The site on this TGS domain-containing protein from Rathayibacter asks a binder to cover a small nonpolar patch while accommodating charges of both signs around it. A helix and neighbouring strands supply the nonpolar surface, and lysines, acidic residues and threonines border it. The binder is a 126-residue nanobody. All structures and outcomes here are computed, and none has been confirmed by experiment.

Target sequence: MKRVEITYGGKPYSLHDTTAAAVRESVEKALDGSASRWLTVNQGEGEPRETSILITPGVAFAVADVAH

Starting nanobody: EVQLVESGGGLVQPGGSLRLSCAASGFTFDDAAMSWVRQAPGKGLEWIGRIDLASDTYYNPSLKSLVTISRDNSKNTLYLQMNSLRAEDTATYYCADYAVGVPSSEYYSPNALDYWGQGTTVTVSS

The two are predicted to dock like this:
């Protein structure tokens, strides 16, 4: 299954059912105002909790594909 | 340029079946979760369901027994199979892809959808 790992403000998060390329495009749209600045991601293991993070130039954001 | 083109609509008798297709281009179809949404004349949008990258499906509970969503990634095509059609299923049917990072509680919302097709019209009448 396709999954990505995200580091946001130094903390780890994840998304499933997507790719790093799709996340980068979404982030670019958020920053230029053509899409929502909120990205809902997962935090933790076992029973992941949805968390919304705000896409803003002031917070470091990194994304990588995860091999399954 | 992202394009989603629905086809397969038309006139069908009550009790009949119909399969709609959505041809996708301009993006990596395999990497998108997809949706079908319909709009009956004079009514609001009604979410039909979602299919994710693993082909797992999620349906509007009121429509679950009547519809099946599938995808063929080798053809960049999304399908909607409809059975036992009724007059109230008369609508324009749209395919759309999901924005990234949509909360699961909002999968049903049109605001969760990014690119939309122009729709194909299904009329159920004797």
């Amino acid at each position: 299954m396709k999954r990505v790992e995200i580091t946001y403000g130094g903390k780890p998060y994840s998304l499933h059912d997507t790719t790093a390329a799709a996340v980068r495009e979404s982030v670019e749209k958020a920053l230029d105002g053509s899409a929502s600045r909120w990205l809902t991601v997962n935090q933790g293991e076992g029973e992941p909790r949805e968390t919304s993070i705000l896409i803003t130039p002031g917070v470091a954001f990194a994304v990588a594909d995860v091999a399954h | 340029e992202v394009q989603l083109v629905e086809s397969g609509g038309g006139l069908v008798q009550p009790g009949g079946s119909l399969r709609l297709s959505c041809a996708a281009s301009g993006f990596t179809f395999d990497d998108a979760a997809m949706s079908w949404v319909r709009q009956a004349p004079g009514k609001g949008l009604e979410w039909i369901g979602r299919i994710d990258l693993a082909s797992d499906t999620y349906y509007n509970p009121s429509l679950k027994s009547l519809v099946t969503i599938s995808r063929d990634n080798s053809k960049n095509t999304l399908y909607l199979q409809m059975n036992s059609l009724r007059a109230e299923d008369t609508a324009t049917y749209y395919c759309a892809d999901y924005a990234v990072g949509v909360p699961s509680s909002e999968y049903y919302s049109p605001n969760a959808l990014d690119y939309w097709g122009q729709g194909t019209t299904v009329t159920v009448s004797s």

At the start, the nanobody's CDR3 lies against the target helix at A22, V23, S26 and K29 and reaches the target's strand residues T40 and E50. CDR1 and CDR2 meet the target's loop residues K2, D17 and T19. Numbering is sequential along each chain and follows no antibody scheme, and residues belong to the binder unless assigned to the target. Each mutant is compared with the parent sequence, meaning the best design up to that point.

The first mutant is A32Y in CDR1, where the alanine makes no consistent contact with the target. The replacement is expected to enhance affinity and enters the parent sequence. Y32 rests on target A22, probably because the ring spans a gap that a methyl group cannot. Nearby, D31 trades its salt bridge with target K2 for a hydrogen bond to target T19, while L53 gains a backbone hydrogen bond to target D17 and contact with target T18.

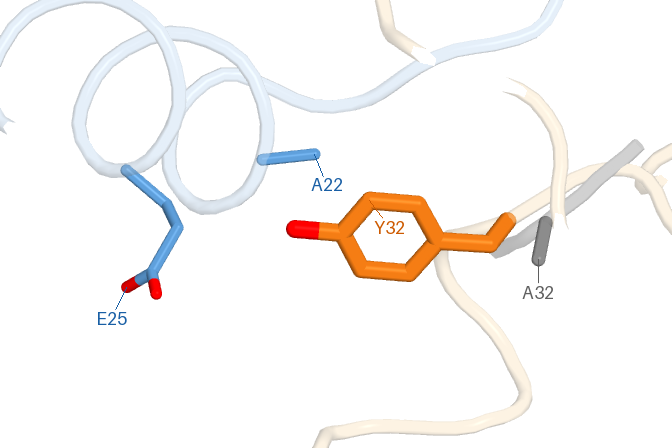
A32Y beside target A22 and E25, with the old side chain in gray, the new one in orange and target residues in blue. In every panel, a dashed line is a polar contact in that particular model; some don't hold up in repeat predictions, and the text doesn't count them.

L53W changes the CDR2 leucine that lies against target K2, D17 and T18. A large reduction in affinity is expected, and leucine stays. The mutant cannot be placed reliably on the target, so its contacts are unknown. The indole may be too bulky for the space between these loop residues.

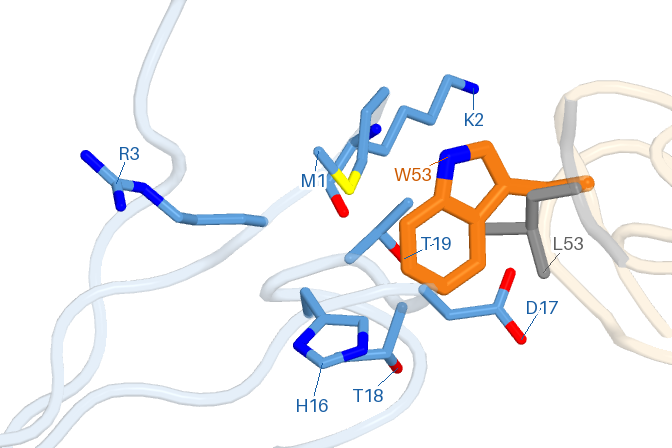
L53W laid onto the parent's pose, among target residues including K2, D17, T18 and T19.

In CDR3, G101A adds a methyl group to a residue whose backbone hydrogen-bonds to the backbone of target T40. Affinity is expected to stay about the same, and the parent sequence keeps glycine. A101 preserves the bond and adds contact with target L15 and L39. There appears to be room for a methyl group, though filling it brings no clear benefit.

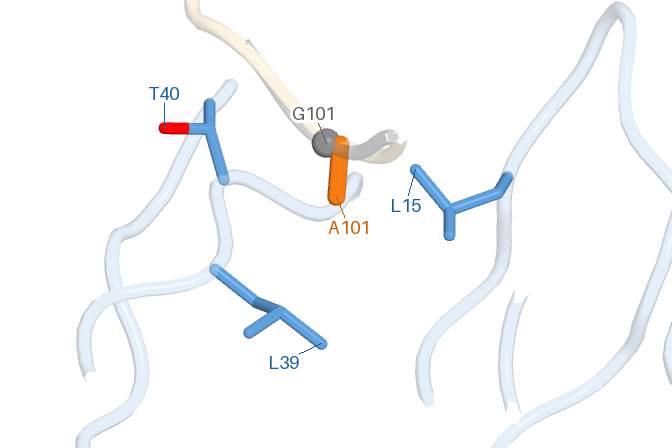
G101A with target L15, L39 and T40.

P103T replaces the proline that sits against target T40. This mutant is expected to reduce affinity sharply and is set aside. No dependable binding arrangement emerges. Proline restricts the backbone as well as offering a nonpolar ring, so threonine may leave CDR3 less able to hold its shape along the target strand.

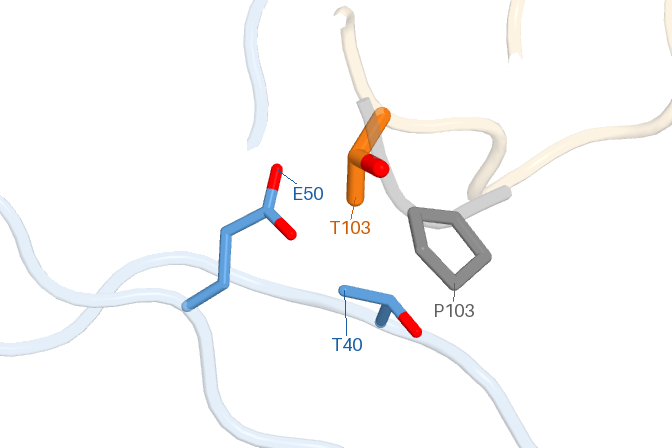
P103T superimposed on the parent's pose, near target T40 and E50.

D31Y/Y32H alters adjacent CDR1 residues: D31 touches and hydrogen-bonds to target T19, and Y32 covers target A22. The pair is expected to reduce affinity greatly, so neither is kept. The modelled complex is too uncertain to interpret. Losing the aspartate's hydrogen bond or the tyrosine's packing could each matter, but their effects cannot be separated.

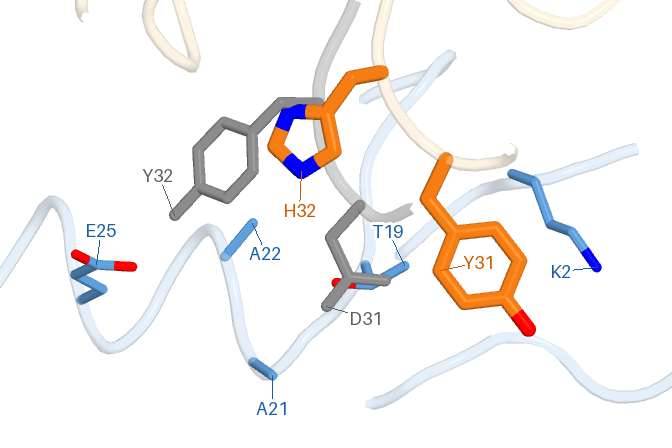
D31Y/Y32H with target K2, T19, A21, A22 and E25.

V102N puts an amide in place of a CDR3 valine that only grazes target T40. Expected affinity falls steeply, and valine is retained. The mutant has no trustworthy placement, and the valine's marginal contact does not explain so large a loss. Its branched, nonpolar side chain may help shape the loop between G101 and P103.

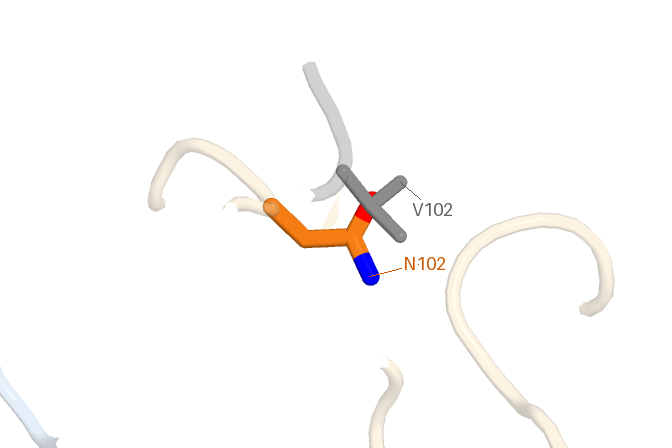
V102N, with no target residue near enough to be drawn.

E106D shortens an acidic CDR3 side chain that has no lasting contact with the target. It is expected to enhance affinity and is carried forward. D106 also stays clear of the target, so the contacts do not account for the gain. An effect on loop conformation is one possibility.

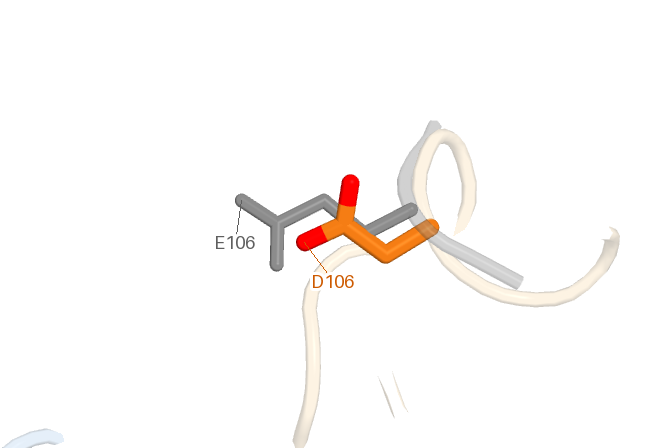
E106D, shown without target residues because none lies close by.

Farther along CDR3, D114T replaces the aspartate that forms a salt bridge with target K29. Reduced affinity is expected, and the parent sequence keeps D114. The threonine finds no stable partner on the target. A neutral hydroxyl is probably a poor substitute for a carboxylate opposite this lysine.

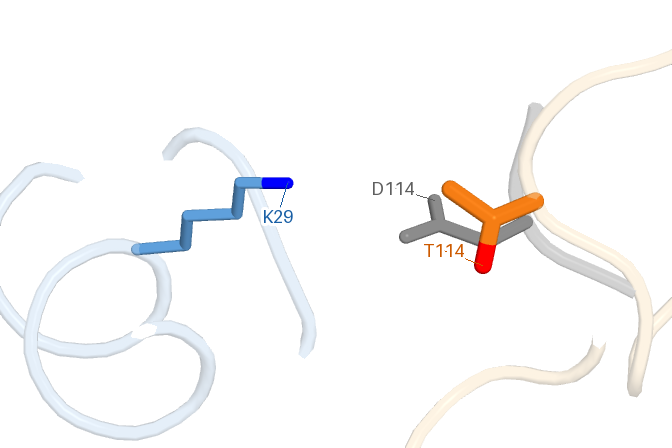
D114T and target K29.

D52S/Y58N combines replacements in CDR2. D52 presses against target D17, bringing like charges together, whereas Y58 has no regular target contact. This mutant is expected to reduce affinity severely and is dropped. S52 just brushes target D17, and N58 makes no steady contact. The L53 backbone bond to target D17 and the G101 backbone bond to target T40 disappear, and P103 shifts its packing from target T40 to target E50. The disturbance thus seems to spread into CDR3, though this pair alone cannot show which replacement causes it.

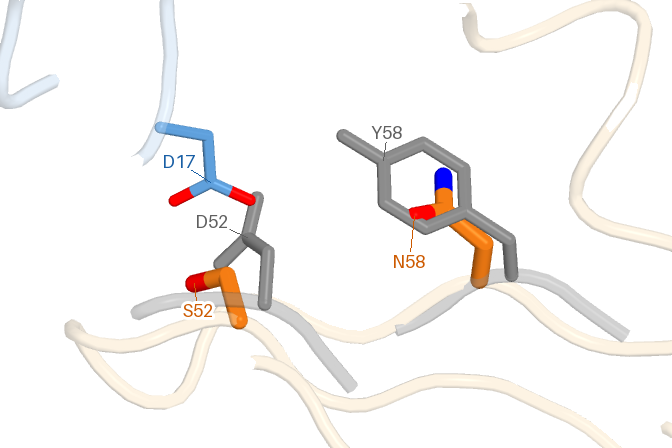
D52S/Y58N with target D17.

D52G removes the same aspartate from beside target D17 and leaves Y58 in place. The change is expected to enhance affinity, and G52 joins the parent sequence. Glycine hardly touches target D17, although D56 now lies near that like charge. Relief of repulsion at position 52 is a plausible reason. Serine removes the charge too, so the preceding loss may stem from Y58N or from a preference for glycine's small size and backbone freedom.

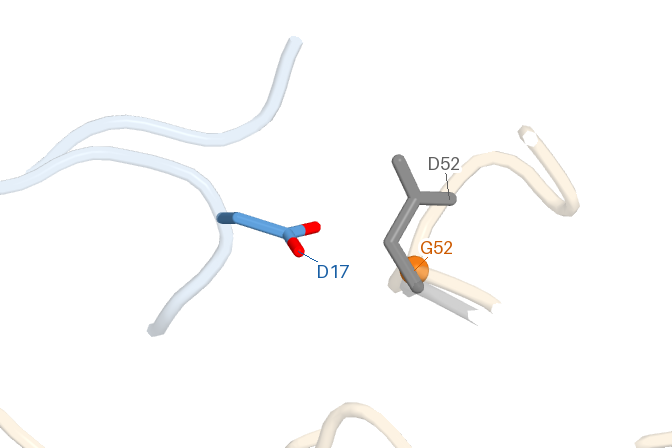
D52G next to target D17.

Y115E introduces a carboxylate where the tyrosine, in the current parent, makes only glancing contact with target K29. No appreciable change in affinity is expected, and tyrosine remains. E115 is just as marginal against that lysine. Placing an opposite charge nearby is apparently not enough to form a useful salt bridge.

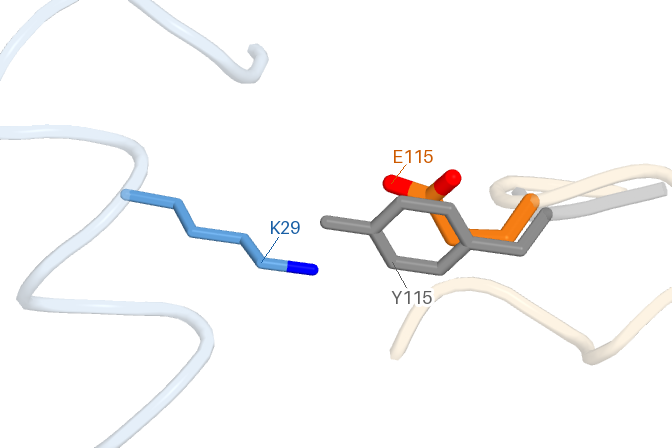
Y115E next to target K29.

Y32N replaces the CDR1 tyrosine, which by now both covers target A22 and hydrogen-bonds to target E25. The mutant is expected to reduce affinity and is not adopted. N32 holds no steady contact with the target. Like the original alanine, it is probably too short to reach the helix, despite its capacity for hydrogen bonding.

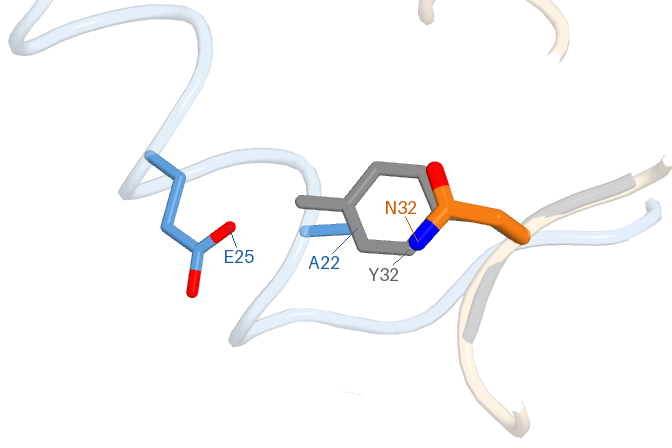
Y32N with target A22 and E25.

At the base of CDR3, D97R reverses the charge of a residue with no persistent target contact. A reduction in affinity is expected, so D97 stays. The arginine barely reaches target E25, while G101 and P103 lose their interactions with target T40 and S104 loses its backbone hydrogen bond to target E50. This suggests that the aspartate supports the loop conformation that meets the strands.

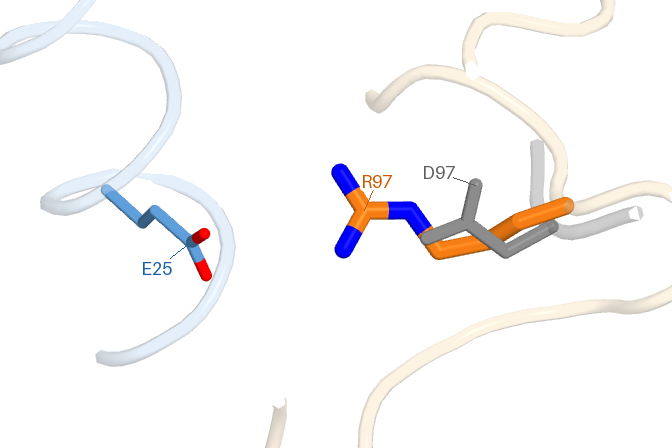
D97R and target E25.

V100M lengthens the side chain that nestles against target A22, V23 and S26. It is expected to reduce affinity strongly, and the parent sequence is unchanged. Methionine keeps target A22 and S26 but contacts target T18 in place of V23, and an added hydrogen bond from the G101 backbone to target T40 does not compensate. A long, flexible chain seems to fit this helix surface less well than a compact, branched one.

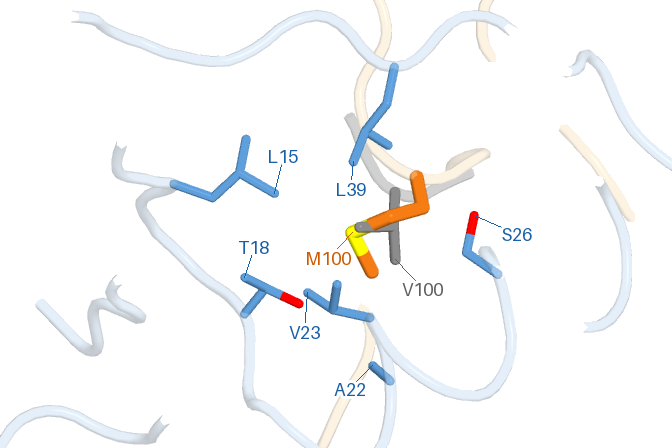
V100M among target L15, T18, A22, V23, S26 and L39.

V100G takes the side chain away from that same patch of target A22, V23 and S26. Here too the expected loss of affinity is large, and valine is kept. G100 makes a backbone hydrogen bond to target S26, but the nanobody shifts and G101 loses its backbone pairing with target T40. Taken with methionine, this points to a position that needs nonpolar bulk of a particular size and shape.

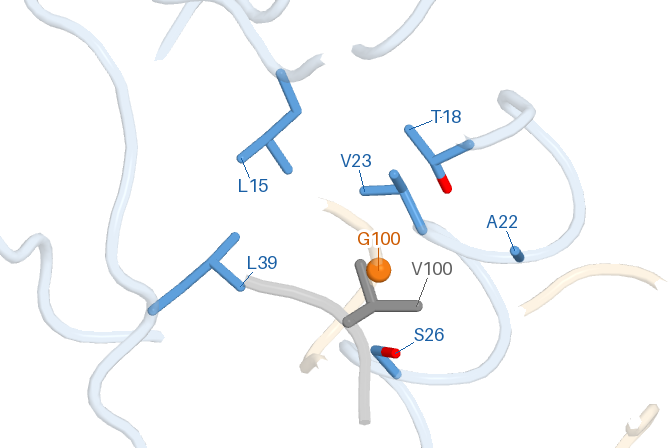
V100G with target residues including A22, V23 and S26.

Y32L/L53F changes both the tyrosine that engages target A22 and E25 and the leucine that fits against target K2, D17 and T18. Together they are expected to reduce affinity markedly, and both are discarded. L32 contacts target T18 instead of the helix. F53 retains target K2 and the backbone bond to target D17 but no longer packs against target D17 or T18. D31 also swaps its bond to target T19 for a salt bridge with target K2. Poorer fit at either replaced position could contribute.

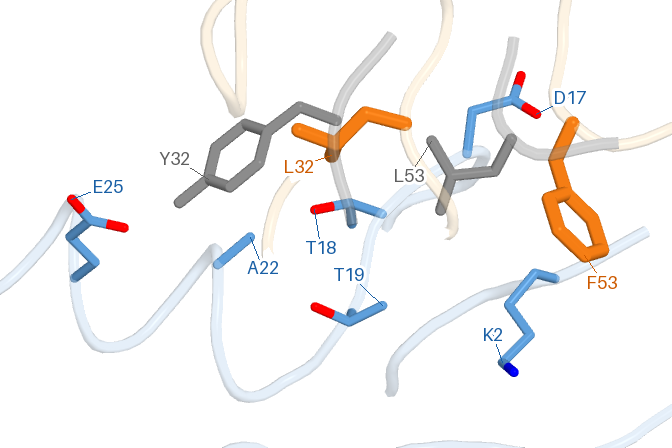
Y32L/L53F with target K2, D17, T18, T19, A22 and E25.

D56N neutralizes the CDR2 aspartate that sits near the like charge of target D17. Expected affinity is essentially unchanged, and D56 remains. N56 lightly touches target M1 and D17. Any repulsion from this position appears to cost little.

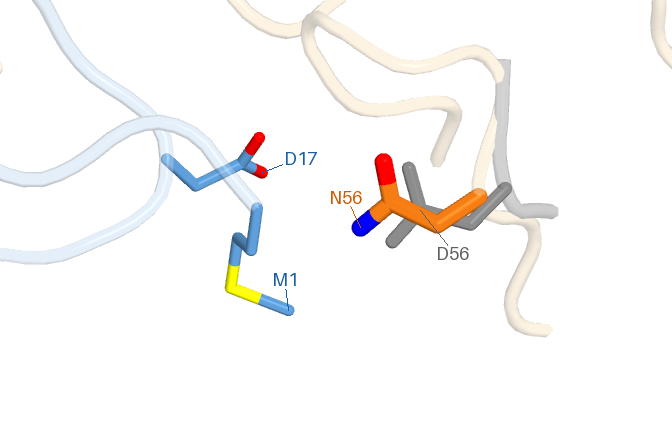
D56N with target M1 and D17.

L53H/P103L replaces the leucine against target K2, D17 and T18 along with the proline against target T40. The combination is expected to reduce affinity by a wide margin and is not retained. No reliable complex is obtained. The result agrees with the earlier losses at both positions, without showing how much each replacement contributes.

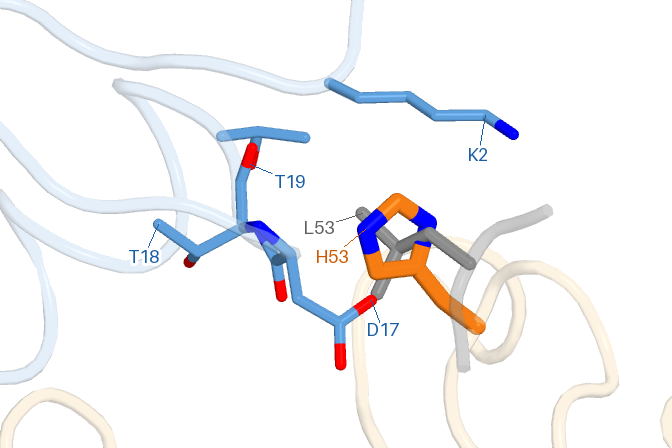
L53H with target K2, D17, T18 and T19.

A54D/Y107R adds a negative charge in CDR2 and a positive one in CDR3. A54 only skims target D17, and Y107 has no sustained target contact. This mutant is expected to enhance affinity, and both replacements are kept. D54 hydrogen-bonds to the backbone of target M1 and K2, R107 makes slight contact with target E50, and D56 no longer sits close to target D17. A carboxylate plausibly suits the backbone NH groups at the start of the target chain, and arginine may add a weak attraction to the glutamate, but neither is tested alone.

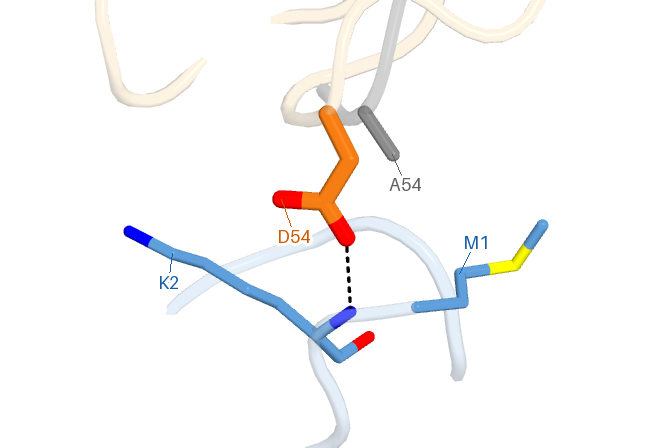
A54D with target M1 and K2.

The best design overall is A32Y/D52G/A54D/E106D/Y107R. Its interface is modelled with confidence, and its predicted affinity is far higher than that of the starting nanobody.

Final sequence: EVQLVESGGGLVQPGGSLRLSCAASGFTFDDYAMSWVRQAPGKGLEWIGRIGLDSDTYYNPSLKSLVTISRDNSKNTLYLQMNSLRAEDTATYYCADYAVGVPSSDRYSPNALDYWGQGTTVTVSS

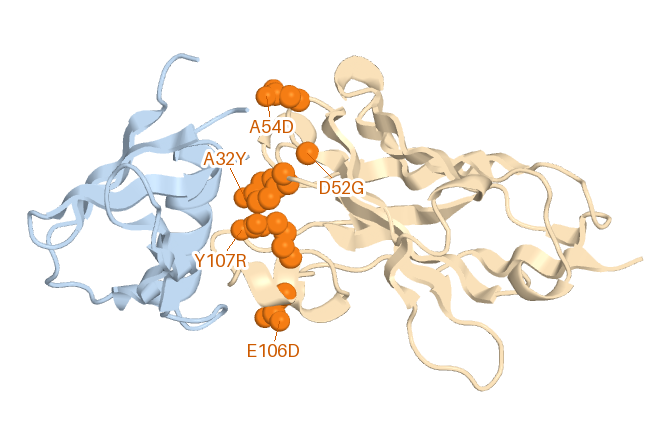
The whole final complex, with the target in pale blue, the binder in pale orange and side chains that differ from the start as orange spheres.

The predictions favor a binder whose CDR3 fits closely across the target's helix and strands. That means a compact, branched V100 against target A22, V23 and S26, and glycine or alanine at 101 to pair with the backbone of target T40. It also means keeping V102 and P103, probably in part for loop shape, and an acidic residue at 114 opposite target K29. S104 hydrogen-bonds to target E50, and binder R50 forms a salt bridge with target D17 in the final complex, though neither binder position is varied.

In CDR1 and CDR2, the predictions favor a tyrosine at 32 that reaches target A22 and E25, with D31 beside it bonding to target T19. Near target D17 they prefer glycine to aspartate at 52 and an aliphatic leucine at 53. D54 and R107 are favored as a pair, and D106 is favored for reasons the contacts do not reveal, while positions 56 and 115 tolerate the replacements tried. The changes to avoid are aromatic rings at 53, short side chains at 32, a longer or absent side chain at 100, loss of the charge at 114, and replacements at 97, 102 or 103 that may pull CDR3 away from the target's strands.